# Mutating an antibody Fv against a Hydrogenibacillus forespore shell protein

The target, a forespore shell protein from Hydrogenibacillus (possibly one domain of it): MTMAETKPRHEVGLVDRKALAISGVVRIERFDRERFVLETDGGPLVITGAQLELKNFDVEAGEVAIEGRIDALQYVEAPDGRTKGWLGKLFR

The starting Fv: VH: QVQLLESGGKLVKPGGSLRLSCAASGFTLSDSHMIWIRQAPGKGLEWISYIDDSGTRIIYADSLMGRFTISRDNAKNSLYLQMNSLRTEDTAVYYCARRLTTPPQLKFGDYGNIHWGQGTLVTVSS VL: DIVMTQSPLSLPVTPGEPASISCRSSQSPSDKSIGNSLEWYLQKPGQSPQLLIYLMSNRASGVPDRFSGSGSGTDFTLKISRVEAEDAGVYYCMQGSQSPSTFGGGTKVEIK

Modelled complex:
């Protein structure tokens, strides 16, 4: 029997409000220059700012790197046990 | 300078077992996520397994049905793939590959950093 | 799993001429950016694959600027502005947006 897969830790590292590294990312729901909407092991996360660019995404590792001006990071609670994708629909 | 060298590929009968090794040089394995990818003769590439830098997060392709086990020994700078219950469709060149972990402080110019080994041929035949 | 479909399967090219390789994904929900995780690899004869392009349009270190990647939605393209003899080999696209990462079937570029 192989060792059971453990959830990766969800960590956020922010340098100078400019470089943002996030682990425990399940998927990127959507993003543009002003907003990233992520599903993470710590819950849904919305990042807002300006000139945001995706610099790395490793889906197996669950790692995301973002650069730009970071204005806010906000965890958003789902209203109930909604399925995947509901968060992206809220922030069209 | 950065090198990955796979070994252990050989001819094995169906139902047999085989352990592949991937030796790293020119870098420290403990800062890397590691991947096994295979390529059947004349065919394309297939991702098959992933292990993170500490060995705590492991993912397998569903098609393997639990027959393979990935592991790492950071002290020996080595990655392994234990293959059991081998089938003829497992015949392939097996590559190990490395991606750097993304640190909390990003390094410019390190994006997309991936290195492939040279591959080792596993043949499963009567 | 996301299926990546490449065309053409084989592409003979005269040295000095441009080449274009297409890759299409089976799934692109409007809110997801599969293309932004897209990679291109070259496997030269007798060699392991090497990364050319990551995140759809960024060239990996040491890759000549004659290679460029682009795309939108489910349709992605690798272009070589002037093919050289050393560019012969099989080109693969790969999506890394949804696990498991999946490769296209390959496009063989032959220099003629």
């Amino acid at each position: 029997m192989t060792m059971a897969e453990t959830k990766p830790r969800h960590e956020v590292g922010l340098v100078d409000r400019k470089a943002l590294a996030i682990s425990g990312v399940v998927r990127i729901e959507r993003f543009d220059r002003e907003r990233f909407v992520l599903e993470t092991d710590g819950g849904p996360l919305v990042i807002t700012g300006a000139q945001l660019e995706l610099k790395n995404f490793d889906v197996e590792a669950g790692e995301v790197a973002i650069e730009g001006r970071i204005d806010a990071l906000q965890y958003v609670e789902a209203p109930d046990g909604r399925t995947k994708g509901w968060l992206g629909k809220l922030f069209r | 300078q950065v090198q990955l060298l796979e070994s252990g590929g050989k001819l094995v009968k169906p139902g047999g077992s085989l352990r592949l090794s991937c030796a790293a040089s020119g870098f420290t394995l403990s800062d890397s996520h590691m991947i096994w990818i295979r390529q059947a003769p004349g065919k394309g590439l297939e991702w098959i397994s992933y292990i993170d830098d500490s060995g705590t997060r492991i993912i397998y392709a569903d098609s393997l049905m639990g027959r393979f086990t990935i592991s790492r020994d950071n002290a020996k700078n080595s990655l392994y793939l234990q293959m059991n219950s081998l089938r003829t469709e497992d015949t392939a060149v097996y590559y190990c590959a490395r991606r750097l972990t993304t640190p909390p402080q990003l390094k410019f110019g390190d994006y997309g950093n991936i290195h492939w080994g040279q591959g080792t041929l596993v043949t499963v035949s009567s | 799993d996301i299926v990546m479909t490449q065309s053409p399967l084989s592409l003979p090219v005269t040295p000095g001429e441009p080449a274009s390789i297409s890759c299409r994904s089976s799934q692109s929900p409007s809110d997801k950016s599969i293309g932004n995780s897209l990679e291109w690899y070259l496997q030269k004869p007798g060699q392991s694959p090497q990364l050319l392009i990551y995140l759809m349009s960024n060239r990996a270190s040491g890759v000549p600027d004659r290679f460029s990647g682009s795309g939108s939605g489910t349709d992605f393209t690798l272009k070589i502005s002037r093919v050289e003899a050393e560019d012969a080999g099989v080109y693969y696209c790969m999506q890394g947006s949804q696990s498991p990462s999946t490769f296209g079937g390959g496009t063989k570029v032959e220099i003629k």

The site is a set of target strands and the loop from Val59 to Ala61. At the start, both antibody chains gather around the target's Glu60, while CDR-H3 reaches Asn56, Glu63 and their strand neighbours. All structures here are computer models, and the binding outcomes are predictions drawn from them, not measurements.

Numbering runs sequentially along each chain. Binder residues carry VH or VL, and residues without a chain label are the target's.

## VH arginine 57 to leucine, VH leucine 106 to valine, VL leucine 55 to asparagine

VH Arg57 hydrogen-bonds to the Glu60 backbone, VH Leu106 rests on Ala19, Ala65 and Glu67, and VL Leu55 lies against Leu54 and Lys55. With these mutations, the binder may well bind far less avidly, by prediction. The model cannot place it reliably. Losing a hydrogen-bond donor and nonpolar surface together is a plausible cause, though no single mutation can be blamed.

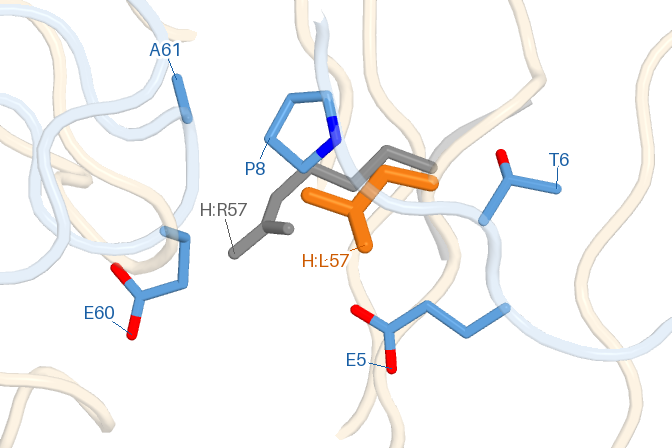
VH arginine 57 to leucine, laid onto the earlier pose near Glu60 and Ala61, with the old side chain gray, the new one orange and target residues blue. Only one of the repeated predictions is pictured each time, with dashes for its possible hydrogen bonds; the text follows the consensus of the predictions, so the two can differ.

## VH proline 104 to isoleucine

VH Pro104 only grazes Val15 and Ala21. With isoleucine, the binder likely ranks alongside the running best in predicted binding, and the mutation is not kept. VH Ile104 meets Gly13, and VH Thr56 picks up Thr6, but these contacts seem too peripheral to matter.

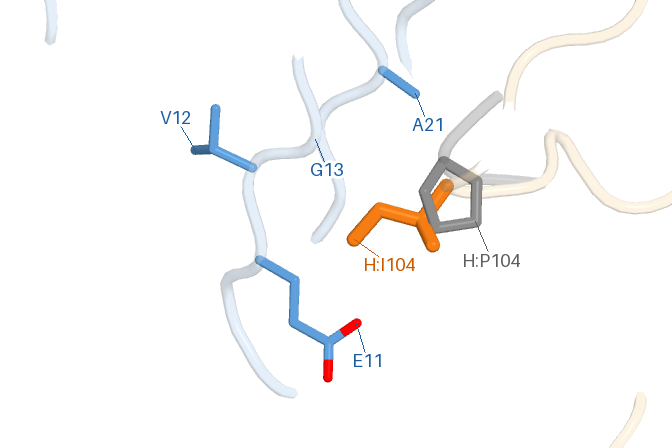
VH proline 104 to isoleucine, with Glu11, Val12, Gly13 and Ala21.

## VH tyrosine 50 to aspartate, VL serine 99 to glycine, VL serine 101 to aspartate

VH Tyr50 sits against Glu60 and Ala61. Both VL serines hydrogen-bond to Glu60, and VL Ser99 also touches Val59. In the modelling, this combination appears to compromise binding severely, so it is dropped. No dependable pose emerges. Removing hydroxyls and putting negative charges beside Glu60 probably turns a welcoming pocket into a repulsive one.

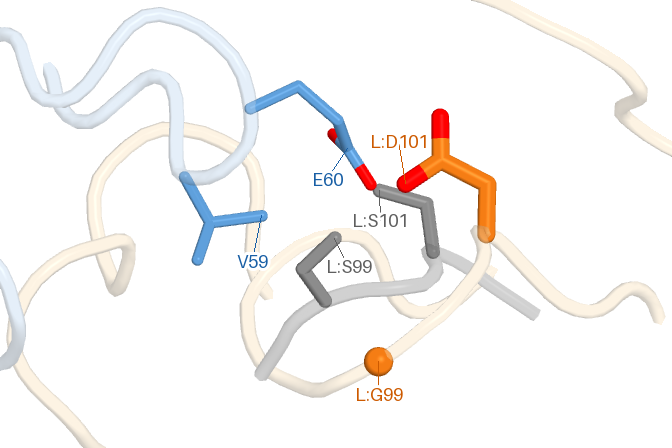
VL serine 99 to glycine and VL serine 101 to aspartate, laid onto the earlier pose beside Val59 and Glu60.

## VL serine 37 to tyrosine

VL Ser37 makes only glancing contact with Phe57. The tyrosine mutant is a drop, predicted to bind worse. Its placement is uncertain, so the reason is a guess: a large ring may not fit where serine does.

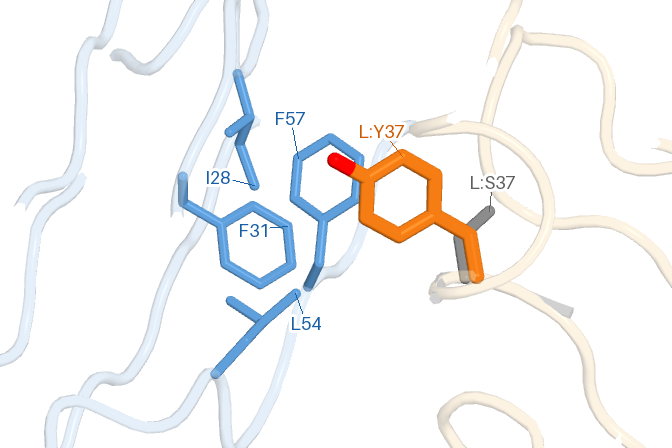
VL serine 37 to tyrosine, with Ile28, Phe31, Leu54 and Phe57.

## VH threonine 102 to arginine, VL glycine 96 to threonine, VL proline 100 to histidine

VH Thr102 hydrogen-bonds to Asn56 and Glu63, and its backbone bonds to Glu63 too. VL Gly96 skims Phe57 and Val59, and VL Pro100 skims Glu60. Against the target, this mutant is predicted to perform far worse than the running best. It has no trustworthy pose. Arginine may be too long for the spot beside Glu63, but either VL mutation could also be responsible.

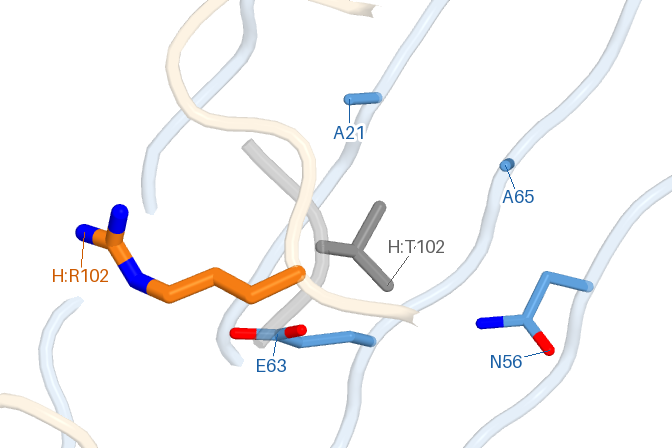
VH threonine 102 to arginine, with Ala21, Asn56, Glu63 and Ala65.

## VL serine 37 to aspartate, VL glycine 96 to proline, VL serine 99 to aspartate

VL Ser37 and VL Gly96 lie at the edge of contact with Phe57, while VL Ser99 bonds to Glu60. Predicted affinity for this mutant: heavily compromised, so the running best stands. The model settles on no clear arrangement. Added negative charge near an acidic stretch is one suspect, and proline distorting CDR-L3 is another.

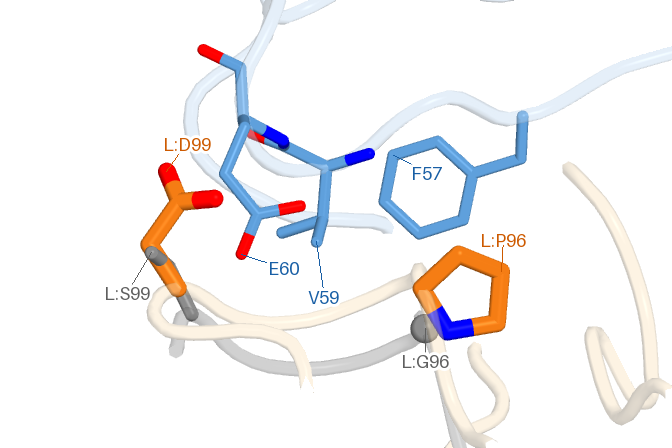
VL serine 99 to aspartate and VL glycine 96 to proline, laid onto the earlier pose near Phe57, Val59 and Glu60.

## VH tyrosine 111 to arginine, VL lysine 32 to arginine, VL serine 99 to phenylalanine

VH Tyr111 leans on Asn56, VL Lys32 has no consistent partner, and VL Ser99 touches Val59 and bonds to Glu60. With these mutations, the binder may well bind less avidly in the model, and none is kept. The pose is unreliable. Phenylalanine cannot supply serine's hydrogen bond, and arginine at VH 111 brings positive charge near Lys55, so either might contribute.

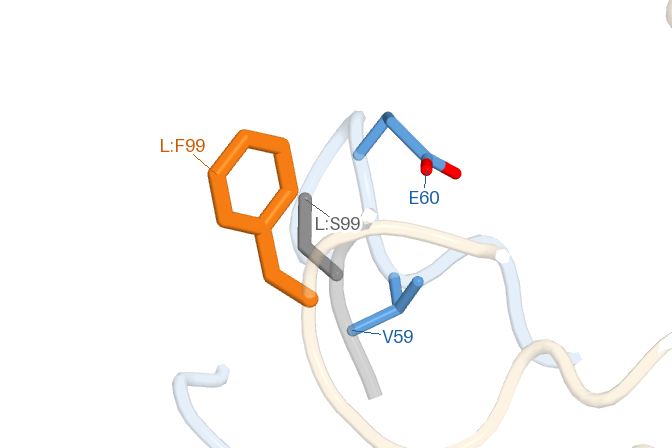
VL serine 99 to phenylalanine, with Val59 and Glu60.

## VH tyrosine 50 to glutamate

VH Tyr50 lines the pocket for Glu60 and Ala61. With glutamate, the binder likely ranks far below the running best in predicted binding, and it cannot be placed with confidence. This mutation alone is enough for the loss, presumably because it trades an aromatic wall for a charge that repels Glu60. The earlier aspartate here fits that reading.

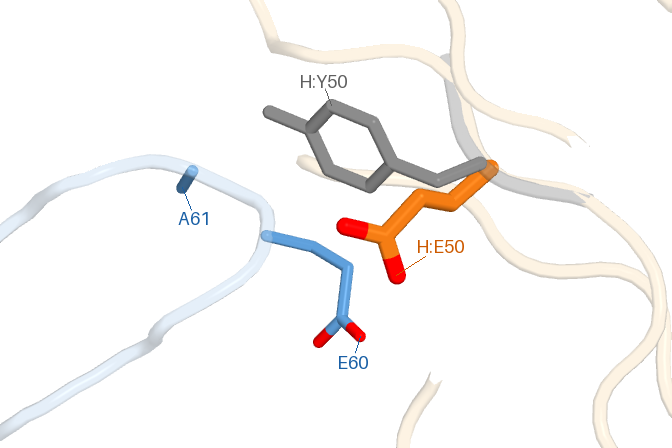
VH tyrosine 50 to glutamate, laid onto the earlier pose beside Glu60 and Ala61.

## VL glycine 96 to arginine

With no side chain, VL Gly96 hardly reaches Phe57 and Val59. In the modelling, arginine appears to boost binding, and this mutant becomes the running best. VL Arg96 forms a salt bridge with Asp58 and hydrogen-bonds to the Phe57 backbone, while VH Tyr50 gains a bond to the Ala61 backbone. The likely advantage is reach plus positive charge, which the earlier threonine and proline lack.

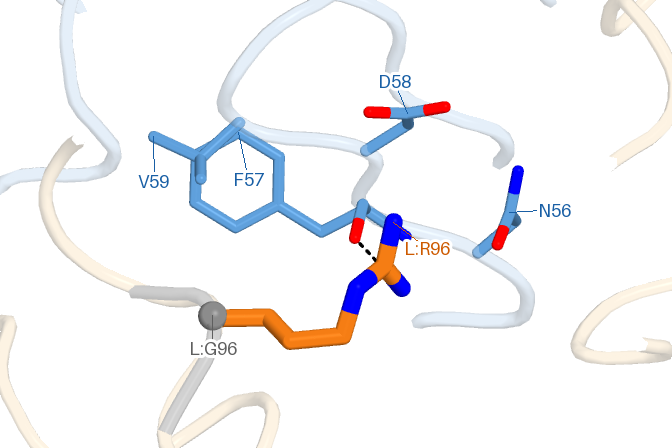
VL glycine 96 to arginine, with Asn56, Phe57, Asp58 and Val59.

## VL serine 37 to leucine

VL Ser37 still just brushes Phe57. The leucine mutant is a drop, predicted to bind far worse, and it yields no convincing pose. Hydrophobic bulk does not seem to suit this spot, despite the neighbouring phenylalanine. Size alone cannot explain it, since the larger tyrosine costs less on the earlier background.

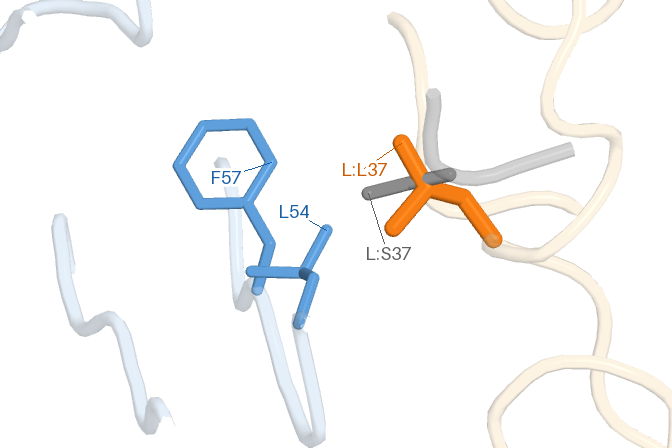
VL serine 37 to leucine, with Leu54 and Phe57.

## VL serine 37 to asparagine

The starting point is again VL Ser37 and its faint contact with Phe57. Against the target, the asparagine mutant is predicted to perform better than the running best, and it takes over. VL Asn37 nestles against Phe57 and hydrogen-bonds to its backbone. A compact, neutral amide seems to be the fit: leucine has no side-chain donor, tyrosine is much longer, and aspartate brings charge without a donor.

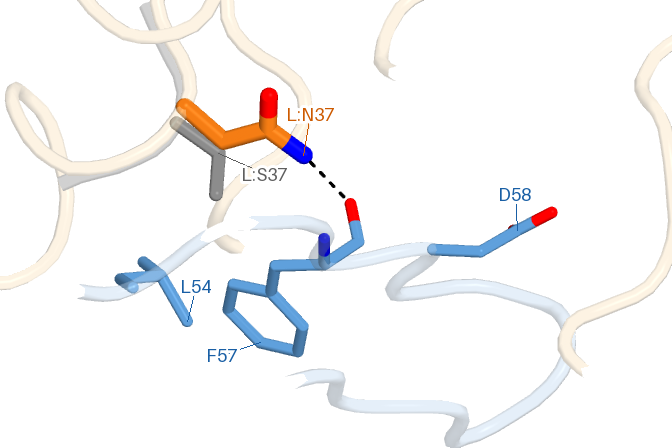
VL serine 37 to asparagine, with Leu54, Phe57 and Asp58.

## VL arginine 96 to valine

VL Arg96 holds Asp58 and the Phe57 backbone. Predicted affinity with valine: compromised, so arginine stays. VL Val96 touches Val59 instead. VH Arg99 takes up a salt bridge with Asp58 and VH Phe108 gains Ala19 and Ala65, while VH Tyr111 loses Lys55. These rearrangements apparently cannot replace the polar contacts of VL Arg96.

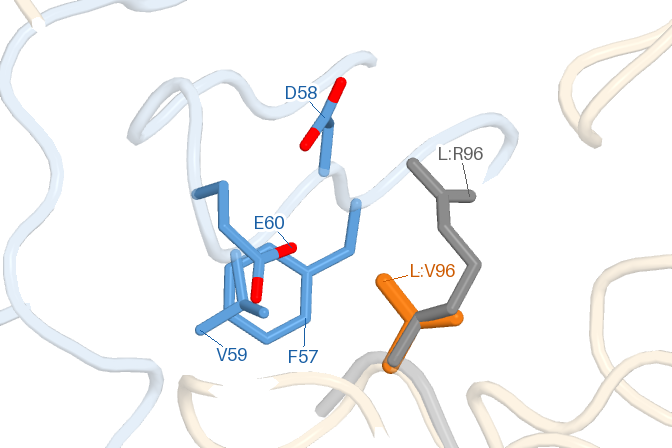
VL arginine 96 to valine, with Phe57, Asp58, Val59 and Glu60.

## VH tyrosine 111 to glycine, VL serine 99 to glycine, VL proline 100 to asparagine

VH Tyr111 now covers Lys55, Asn56 and Ala65 and bonds to Glu67. VL Ser99 contacts Val59 and bonds to Glu60, which VL Pro100 only skims. With these mutations, the binder may well bind far less avidly, by prediction, and they are discarded.

Both glycines retain only faint contact, and VL Asn100 is as marginal as proline. New contacts from VH Leu106 and VH Phe108 do not make up the difference. Losing the ring and the Glu60 bond together probably accounts for the decline.

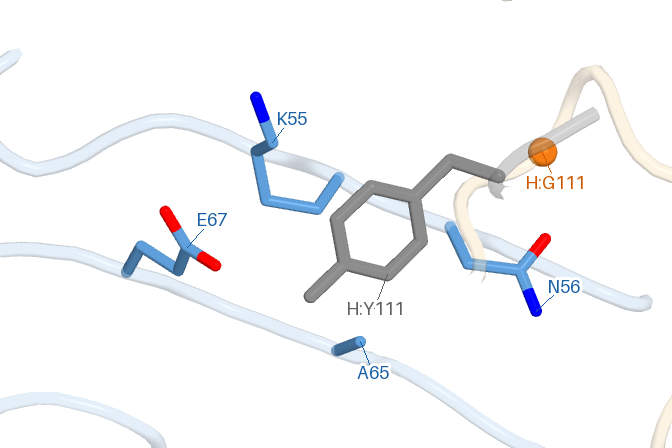
VH tyrosine 111 to glycine, with Lys55, Asn56, Ala65 and Glu67.

## VH threonine 102 to histidine

VH Thr102 bonds to Asn56 and Glu63 through its side chain, and to Glu63 through its backbone. With histidine, the binder likely ranks alongside the running best in predicted binding, and threonine stays. VH His102 keeps only the backbone bond, which suggests that the hydroxyl's bonds are dispensable.

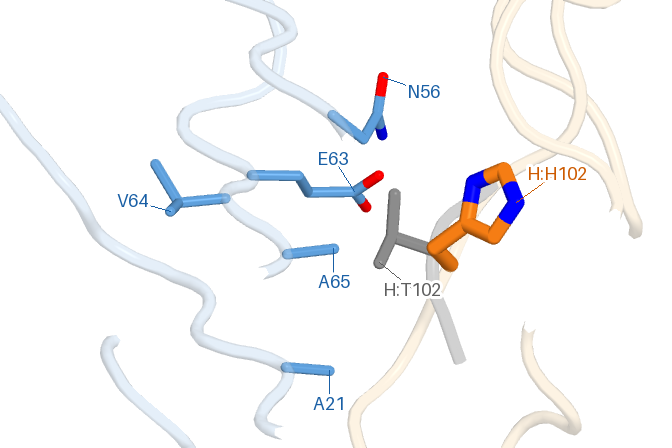
VH threonine 102 to histidine, with Ala21, Asn56, Glu63, Val64 and Ala65.

## VH threonine 56 to serine, VH proline 104 to methionine, VH tyrosine 111 to phenylalanine

VH Thr56 has no lasting contact, and VH Pro104 grazes Gly13 and Ala21. VH Tyr111 spans Lys55, Asn56 and Ala65 and bonds to Glu67. In the modelling, this combination appears to boost binding, and it becomes the running best.

VH Phe111 lies against Lys55 and Glu67 without the hydrogen bond. VH Ser56 brushes Lys7, and VH Met104 finds no regular partner. Nearby, VH Gln105 gains Asn56 and VH Leu106 gains Glu67. CDR-H3 may be settling better, but the contacts do not clearly explain the gain or assign it to one mutation.

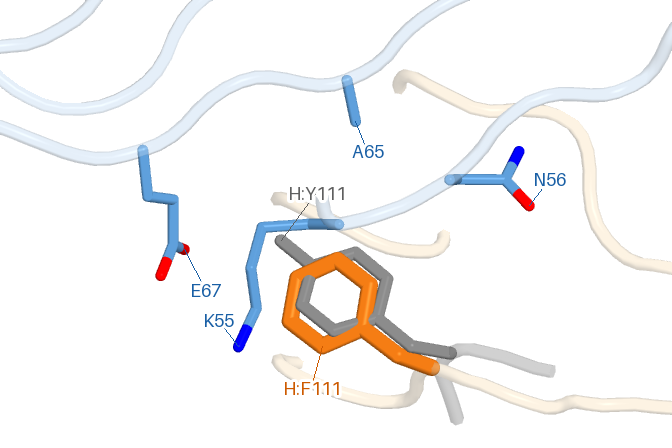
VH tyrosine 111 to phenylalanine, with Lys55, Asn56, Ala65 and Glu67.

## VH threonine 102 to valine, VH proline 103 to phenylalanine, VH leucine 106 to isoleucine

VH Thr102 sits on Ala21, Glu63 and Ala65 and bonds to Asn56 and Glu63. VH Pro103 makes no sustained contact, and VH Leu106 touches Ala21, Ala65 and Glu67. This mutant is a keeper, predicted to bind better.

VH Val102 preserves the backbone bond and the packing, and adds Val64. VH Phe103 spreads over Glu11 to Gly13 and Ala21 to Ser23, while VH Ile106 shifts to Val15, Ala19, Leu20 and Ala21. Elsewhere, VH Gln105 bonds to Asn56, VH Phe111 gains Ala65, and VL Ile34 gains Ile28. The small glycine and alanine residues probably leave a flat surface that suits nonpolar side chains, though the three mutations share the credit.

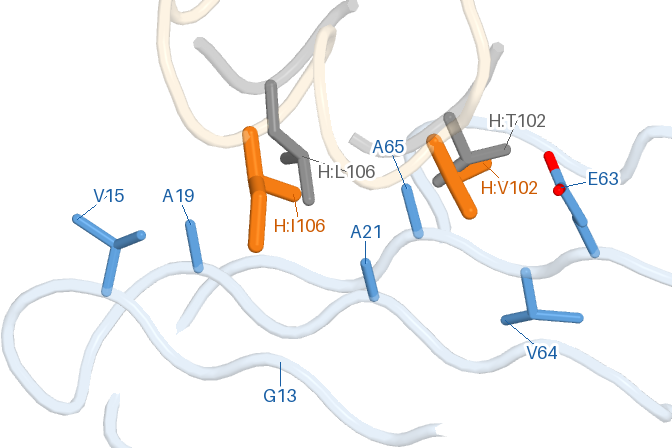
VH threonine 102 to valine and VH leucine 106 to isoleucine, with Gly13, Val15, Ala19, Ala21, Glu63, Val64 and Ala65.

## The resulting design

That mutant is the overall best, with a confidently modelled interface and far better predicted binding than the start. It carries VH Ser56, VH Val102, VH Phe103, VH Met104, VH Ile106, VH Phe111, VL Asn37 and VL Arg96.

Its sequence: VH: QVQLLESGGKLVKPGGSLRLSCAASGFTLSDSHMIWIRQAPGKGLEWISYIDDSGSRIIYADSLMGRFTISRDNAKNSLYLQMNSLRTEDTAVYYCARRLTVFMQIKFGDFGNIHWGQGTLVTVSS VL: DIVMTQSPLSLPVTPGEPASISCRSSQSPSDKSIGNNLEWYLQKPGQSPQLLIYLMSNRASGVPDRFSGSGSGTDFTLKISRVEAEDAGVYYCMQRSQSPSTFGGGTKVEIK

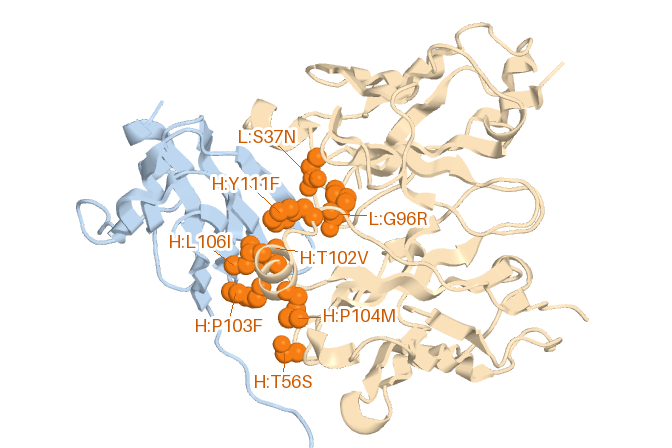
The final complex, with the target pale blue, the binder pale orange and side chains that differ from the start as orange spheres.

## What this target wants from a binder

Around Glu60, the predictions favor keeping the aromatic VH Tyr50 and the small hydroxyls of VL Ser99 and VL Ser101, supported by VH Trp47, VH Arg57 and VH Ile59. Next door, they favor a long, positive side chain at VL 96, which in the final model pairs with Asp58 and bonds to Asn56, and a neutral amide at VL 37 for the Phe57 backbone.

Across the strands, they favor a nonpolar set: branched side chains at VH 102 and VH 106 and rings at VH 103 and VH 111, with the backbone bond from VH 102 to Glu63 intact. At the edges, VL Leu55 covers Leu54 and Lys55, and VH Asp52 and VH Asp53 pair with Lys7, though none is tested alone.

The predictions argue against negative charge near Glu60, bulky hydrophobes at VL 37, giving up the arginine at VL 96, and combinations that strip the VH 111 ring and the VL 99 hydroxyl.